Editing a minibinder against Helicobacter pylori ribosomal protein uS7

The starting design is a 92-residue helical minibinder that lays its first and third helices against the C-terminal helical region of its target, small ribosomal subunit protein uS7 from Helicobacter pylori. All structures and binding effects here are computed, and none has been tested by experiment.

Target sequence: MRRRKAPVREVLGDPVYGNKVVTKFINKMMFDGKKSVAEKIIYKAFNKIEEKSGEKGIEVFEKALERVRPLVEVRSRRVGGATYQVPVEVRASRQQSLSIRWILEATRKRNERMMVDRLANELMDAASDKGAAFKKKEDVHKMAEANKAFAHYRW

Starting binder sequence: EEEEESEEEKKEKLRKAALKLGNYIAEDFEEAIEAAKGKGGSEEDIEKLEEKKKKLESLIKEAKENPENVVEIMKKLLALFEELIELDDDHH

In silico complex, binder last:
């Protein structure tokens, strides 16, 4: 049996707030092991959020992730050679992973010149039920809802 | 008074779900097209989005006019929606 790796060191709190979710976000944003660049971006984004909104960046960050967390999604299921999408509830750990991923993806697609501005604006939008990351969550929920209706018909 | 036929009631519910989904996707396409135009997106990308929106509108019209095809229409709407929102980046 393969020995399971201990995740303890990978989920340490971030150096400024001691927040494990911030660390997970930094690790997901990081390119080629350049953690300090990712840290600089997120902490500058938090400062920008505070300047623009008056709220602490960490609080907006946590609210954004909460608003983007999907409760349901679809998974592909093969039945008789055909593939169907089946609605399933999303585990809490996956909800967090998906919200992080969708915010980062939305951030990278934004038009602002600087990554700091992209991230700050996406987080503020997501915390206010706006922006591409929140829209992604809504789309995923609508897909699950539609497939639930289709499954109740017979399939 | 409530209808007795389970299958007809199920098909009508599926038709209503298809129309609801279609209208939701149409809003997504409108937003995507406006965003592409505002960002100076390529004319080719905008045309592809508009072409898919026309296909969507055709499916919505068919759902309204021909409820006997609702199962097939729903399959096509779901496929179109999957293309639009890229549900799972981890699949190969």

The binder's Leu14, Leu21, Val71, Met74 and Leu78 cover a largely nonpolar strip formed by target Ala146, Phe150 and Tyr153. Further along, binder Tyr24, Phe81 and Ile85 meet a patch where target Met143 lies among the charged Lys136, Asp139 and Lys142. Each new design is made from the best so far, called the template.

What does p.Tyr24Arg/p.Leu78Glu, in the first and third helices, do? Computed binding goes down sharply. In the template, Tyr24 hydrogen-bonds to target Asp139 and leans on Lys142, while Leu78 rests against target Ala146, Asn147 and Phe150. The edited binder cannot be placed reliably. Charges probably suit these packed sites poorly, but either edit could be responsible.

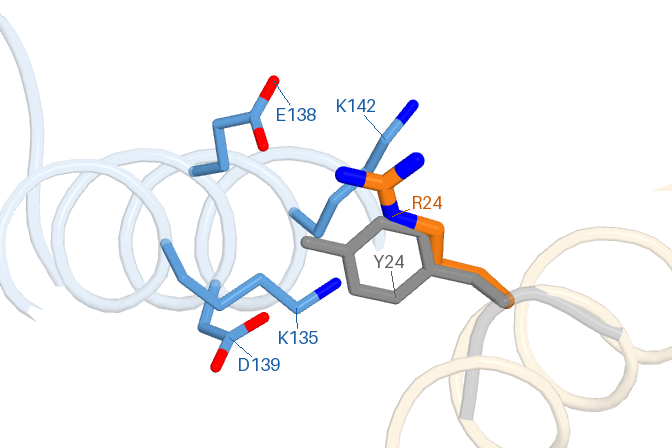
The p.Tyr24Arg edit laid onto the template's pose, with the old side chain gray, the new one orange and target Lys135, Glu138, Asp139 and Lys142 blue. Here and below, any dashes link polar atoms that lie close in one sampled model; a bond that most other predictions lack is treated as absent in the text.

How does p.Glu31Asp/p.Phe81Met fare in the same helices? The pair is predicted to be harmful. Shortening Glu31 removes a faint contact with target Lys135. Met81 still reaches target Asp139, Lys142 and Met143, though it may fill the space less well than a ring. The two effects cannot be separated here.

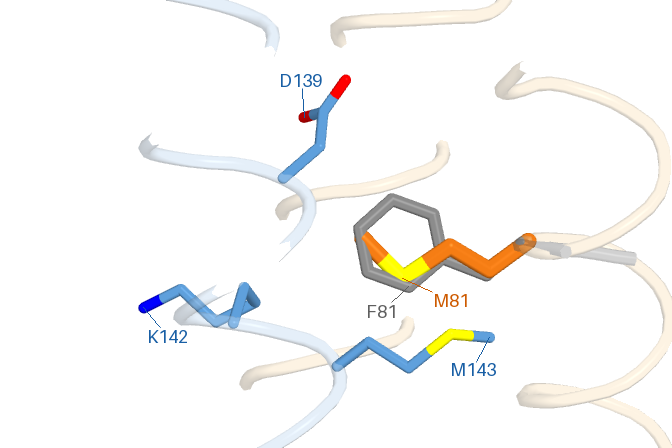
The p.Phe81Met edit beside target Asp139, Lys142 and Met143.

Does p.Lys11Arg in the first helix matter? It is predicted to be harmless, with no clear gain, so the template stays. Lysine lies against target Tyr153, whereas arginine keeps the charge and only grazes the ring, suggesting that this contact counts for little.

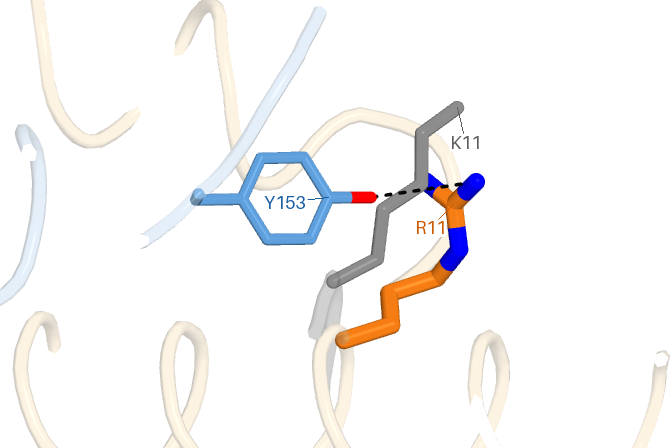
The p.Lys11Arg edit with target Tyr153.

What about p.Leu87Phe, late in the third helix? It is predicted to diminish binding greatly. Leu87 touches target Val74 and Met143, but phenylalanine finds no lasting partner and the binder shifts, perhaps because the ring does not fit. Target Lys136 trades a backbone hydrogen bond with binder Glu86 for a salt bridge with binder Asp89.

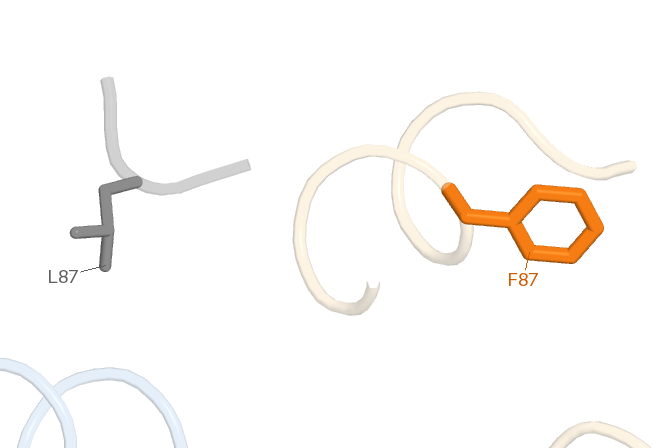
The p.Leu87Phe edit, with the old binder laid onto the new pose and no target residue near enough to draw.

And p.Asp89Glu, two residues along? Computed binding goes down. Aspartate has no regular partner in the template, while the longer glutamate forms a salt bridge with target Lys136, and binder Glu86 loses its hydrogen bond to that lysine. A new salt bridge need not be a net gain.

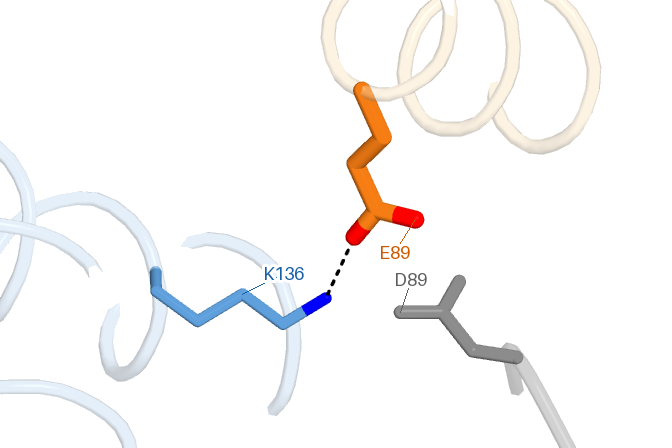
The p.Asp89Glu edit near target Lys136, with the old binder laid onto the new pose.

What follows from p.Ile85Arg in the third helix? This edit is predicted to be harmful. Ile85 sits against target Asp139 and Met143 and makes a backbone hydrogen bond with Lys136. Arginine gives these up and brings a positive charge close to that lysine. Binder Leu21 and Leu87 also lose nonpolar contacts.

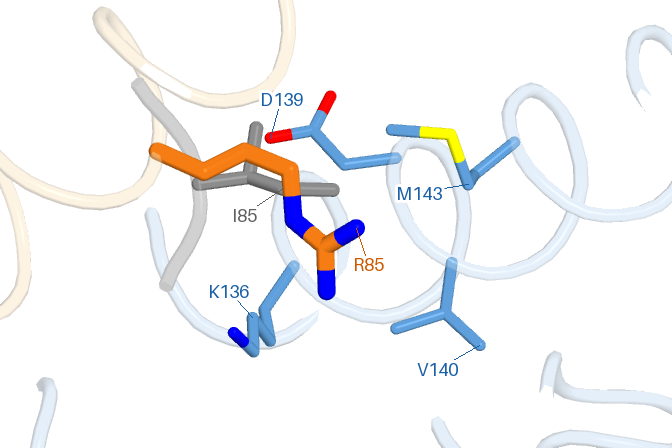
The p.Ile85Arg edit among target Lys136, Asp139, Val140 and Met143.

How does p.Leu87Tyr compare with the template? It is predicted to diminish binding. Tyrosine keeps neither of leucine's contacts, and binder Glu82 and Ile85 come away from target Met143. With both aromatic replacements faring badly, the site seems to prefer a smaller, branched side chain.

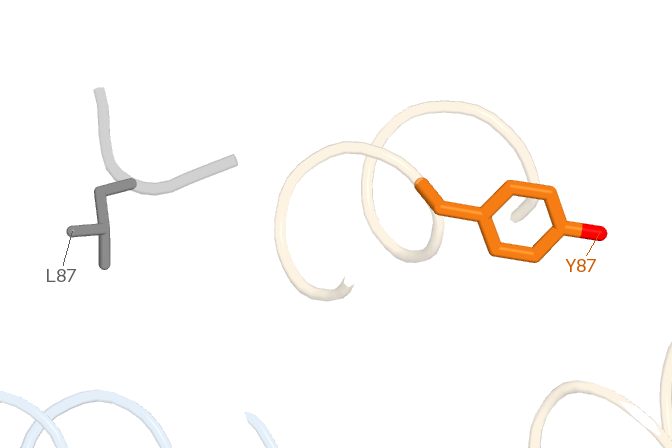
The p.Leu87Tyr edit, with the old binder laid onto the new pose and no target residue within drawing range.

What happens with an acid at position 85, p.Ile85Asp? Computed binding goes down steeply. Aspartate pairs with target Lys136, but it also sits near the like-charged Asp139, loses isoleucine's hold on Met143, and the binder moves. Since either charge is unfavorable, nonpolar packing is probably what matters here.

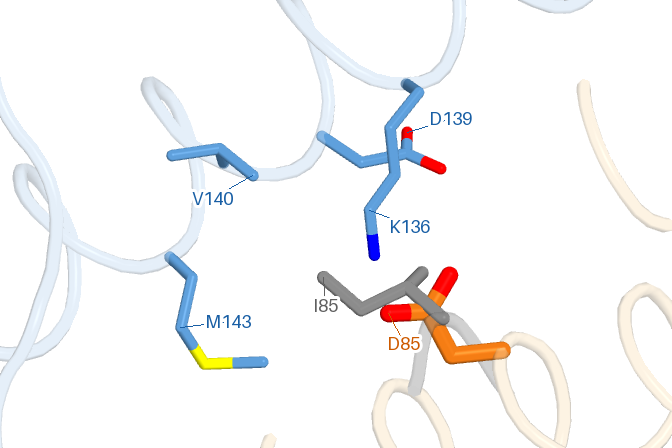
The p.Ile85Asp edit among target Lys136, Asp139, Val140 and Met143.

Does p.Leu14Met in the first helix change anything? Yes, it is predicted to be harmful. Methionine meets target Phe150 and Tyr153 just as leucine does, so the local contacts do not explain the result. Elsewhere, binder Met74 parts from target Ala146, and binder Leu87 from target Met143.

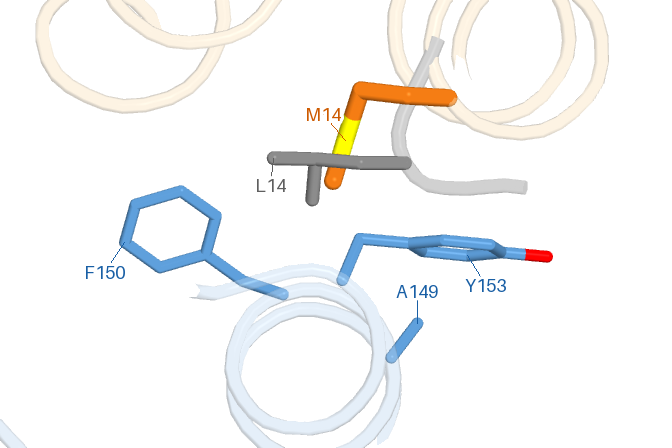
The p.Leu14Met edit beside target Ala149, Phe150 and Tyr153.

What does p.Leu78Ile/p.Asp88Lys do in the third helix? It is predicted to boost binding, and this design becomes the template. Ile78 retains target Ala146 and Phe150 but lets go of Asn147. Where Asp88 has no steady partner, Lys88 forms a salt bridge with target Asp139. Binder Asp89 also pairs with target Lys136, although binder Glu86 and Leu87 lose contacts. Better charge matching is a plausible cause, but neither edit is tried alone.

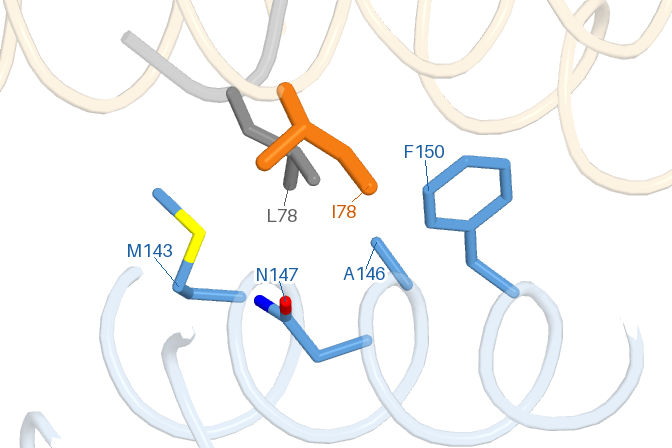
The p.Leu78Ile edit with target Met143, Ala146, Asn147 and Phe150.

How about p.Glu51Lys/p.Ile85Met? Computed binding goes up, and both edits are carried forward. Position 51, in the second helix, has no consistent target contact before or after. Ile85 in this template rests only on target Met143, whereas methionine spans Asp139, Val140 and Met143. That wider packing may explain the gain, though the charge reversal could contribute.

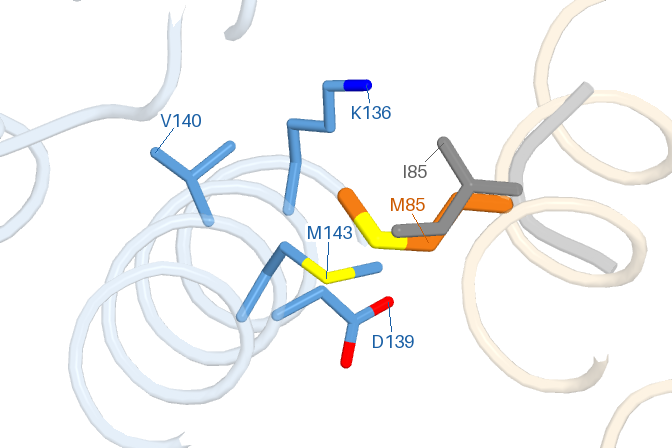
The p.Ile85Met edit among target Lys136, Asp139, Val140 and Met143.

What comes of p.Glu7Arg, early in the first helix? It is predicted to be helpful and joins the template. Glutamate merely brushes target Tyr153, while arginine lies against Trp155, the target's last residue. Arginine's flat, positive end often suits aromatic rings. Binder Lys11 and Val70 now also reach Trp155, and binder Val71 meets target Arg154, suggesting a better-held target tail.

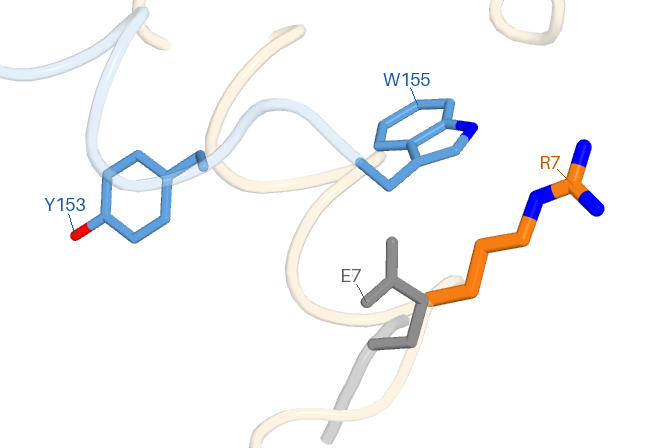
The p.Glu7Arg edit with target Tyr153 and Trp155.

Where does p.Asp28Asn/p.Phe81Met lead? Computed binding goes down. Neutralizing Asp28 in the first helix removes a like-charge encounter with target Asp139, but also a salt bridge to Lys135. Met81 lacks phenylalanine's contact with target Lys142, and binder Arg7 and Lys11 leave target Trp155. Either edit may carry a cost.

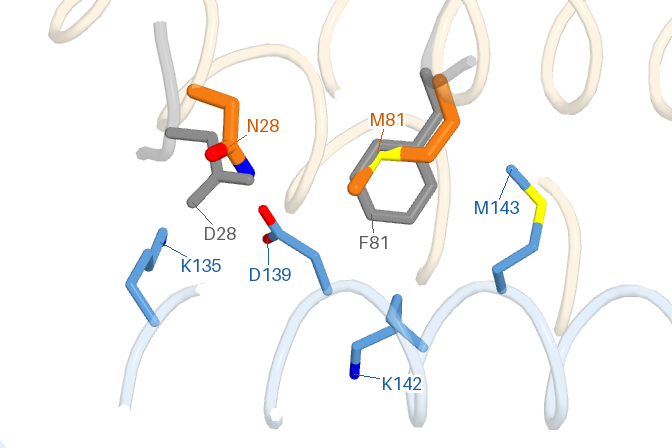
The p.Asp28Asn/p.Phe81Met edits with target Lys135, Asp139, Lys142 and Met143.

And the combination p.Phe29Tyr/p.Phe81Met? It is predicted to diminish binding. Neither ring at position 29, in the first helix, engages the target steadily. Met81 again misses target Lys142, and the same Trp155 contacts disappear, which points toward the shared edit without isolating it.

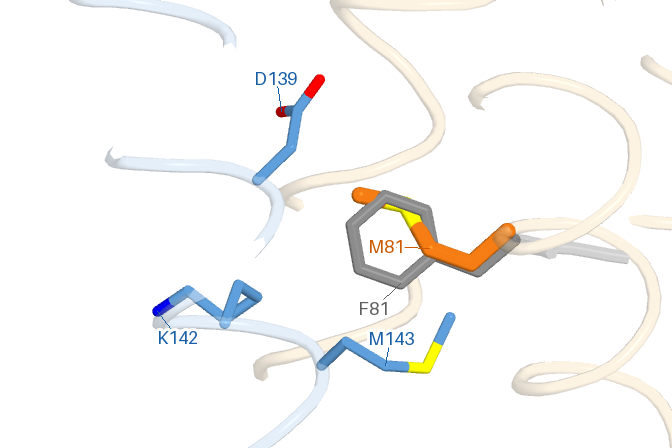
The p.Phe81Met edit against target Asp139, Lys142 and Met143.

What is the effect of p.Lys13Glu/p.Lys88Leu, at opposite ends of the interface? Together they are predicted to be harmful. Lys13 lies along target Tyr153, whereas glutamate only skims His152. Leu88 forfeits lysine's salt bridge to target Asp139 and its backbone hydrogen bond with Lys109. Packing around target Trp155 also recedes, so the loss could arise at either end.

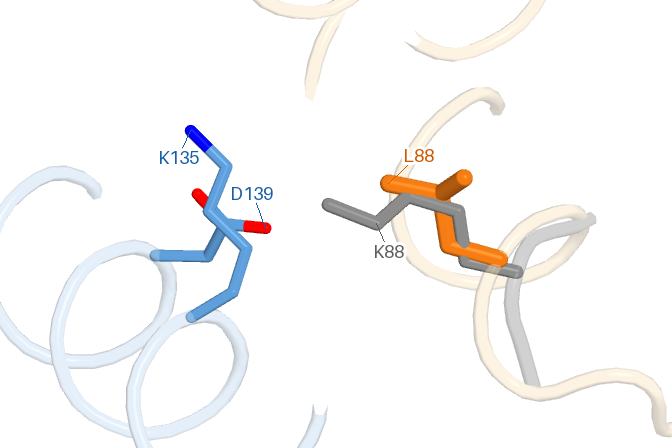
The p.Lys88Leu edit near target Lys135 and Asp139.

What does p.Phe81Met do alone? Computed binding goes down, so this edit is costly even without a companion. Methionine keeps target Asp139 and Met143 but loses Lys142, and the distant binder residues Arg7 and Lys11 again release target Trp155. The broad, rigid ring may help seat the whole binder.

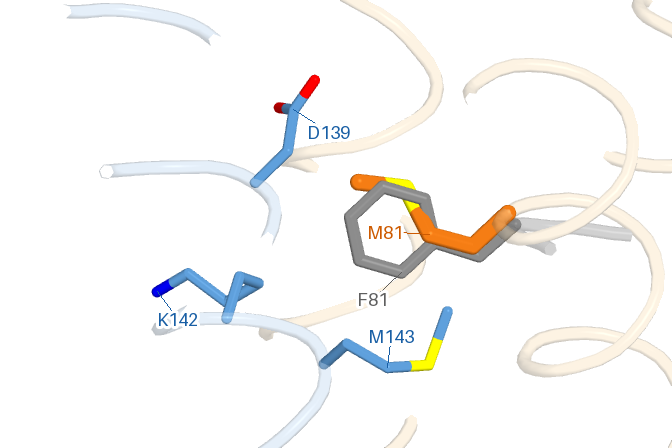
The p.Phe81Met edit with target Asp139, Lys142 and Met143.

How does p.Leu14Ile/p.Phe81His fare? It is predicted to be very harmful. In the template, Leu14 nestles against target Phe150 and Tyr153, and Phe81 covers the patch around target Met143. The edited design has no trustworthy placement, so its contacts are unknown. Isoleucine's different branching, histidine's polarity or both could be responsible.

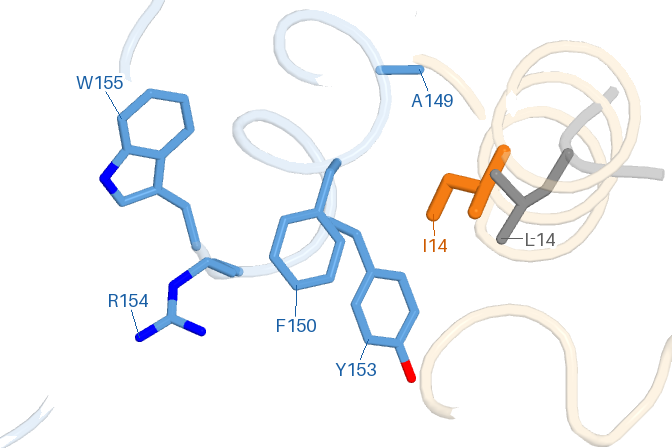
The p.Leu14Ile edit with target Ala149, Phe150, Tyr153, Arg154 and Trp155.

The best design overall carries p.Glu7Arg/p.Glu51Lys/p.Leu78Ile/p.Ile85Met/p.Asp88Lys. Its predicted binding is far better than the starting design's, and its interface is modelled with confidence.

Final binder sequence: EEEEESREEKKEKLRKAALKLGNYIAEDFEEAIEAAKGKGGSEEDIEKLEKKKKKLESLIKEAKENPENVVEIMKKLIALFEELMELKDDHH

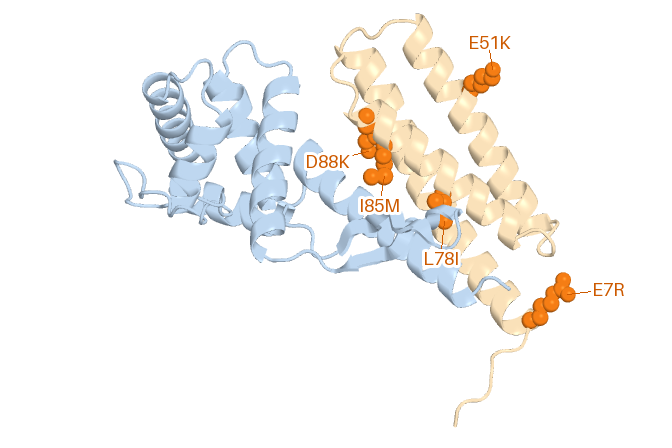
The final complex, with the target pale blue, the binder pale orange and side chains that differ from the start as orange spheres.

Against this target, the predictions favor a nonpolar center, with binder Leu14, Leu21, Val71, Met74 and Ile78 covering the strip from target Ala146 to the tail. Beside it they favor aromatic Phe81, a flexible nonpolar residue such as methionine at position 85, and the hydrogen-bonding Tyr24, although Tyr24 and Met85 are assessed only in paired edits. At the edges, the preferred model sets binder Arg7 against target Trp155 and matches charges: binder Lys88 with target Asp139, binder Asp28 and Glu31 with target Lys135, and binder Asp89 with target Lys136.

The predictions disfavor either charge at binder position 85, aromatic rings at 87, methionine at 14 or 81, glutamate at 89, and charging positions 24 and 78 together. Salt bridges appear most useful when they add to the nonpolar packing and leave its center intact.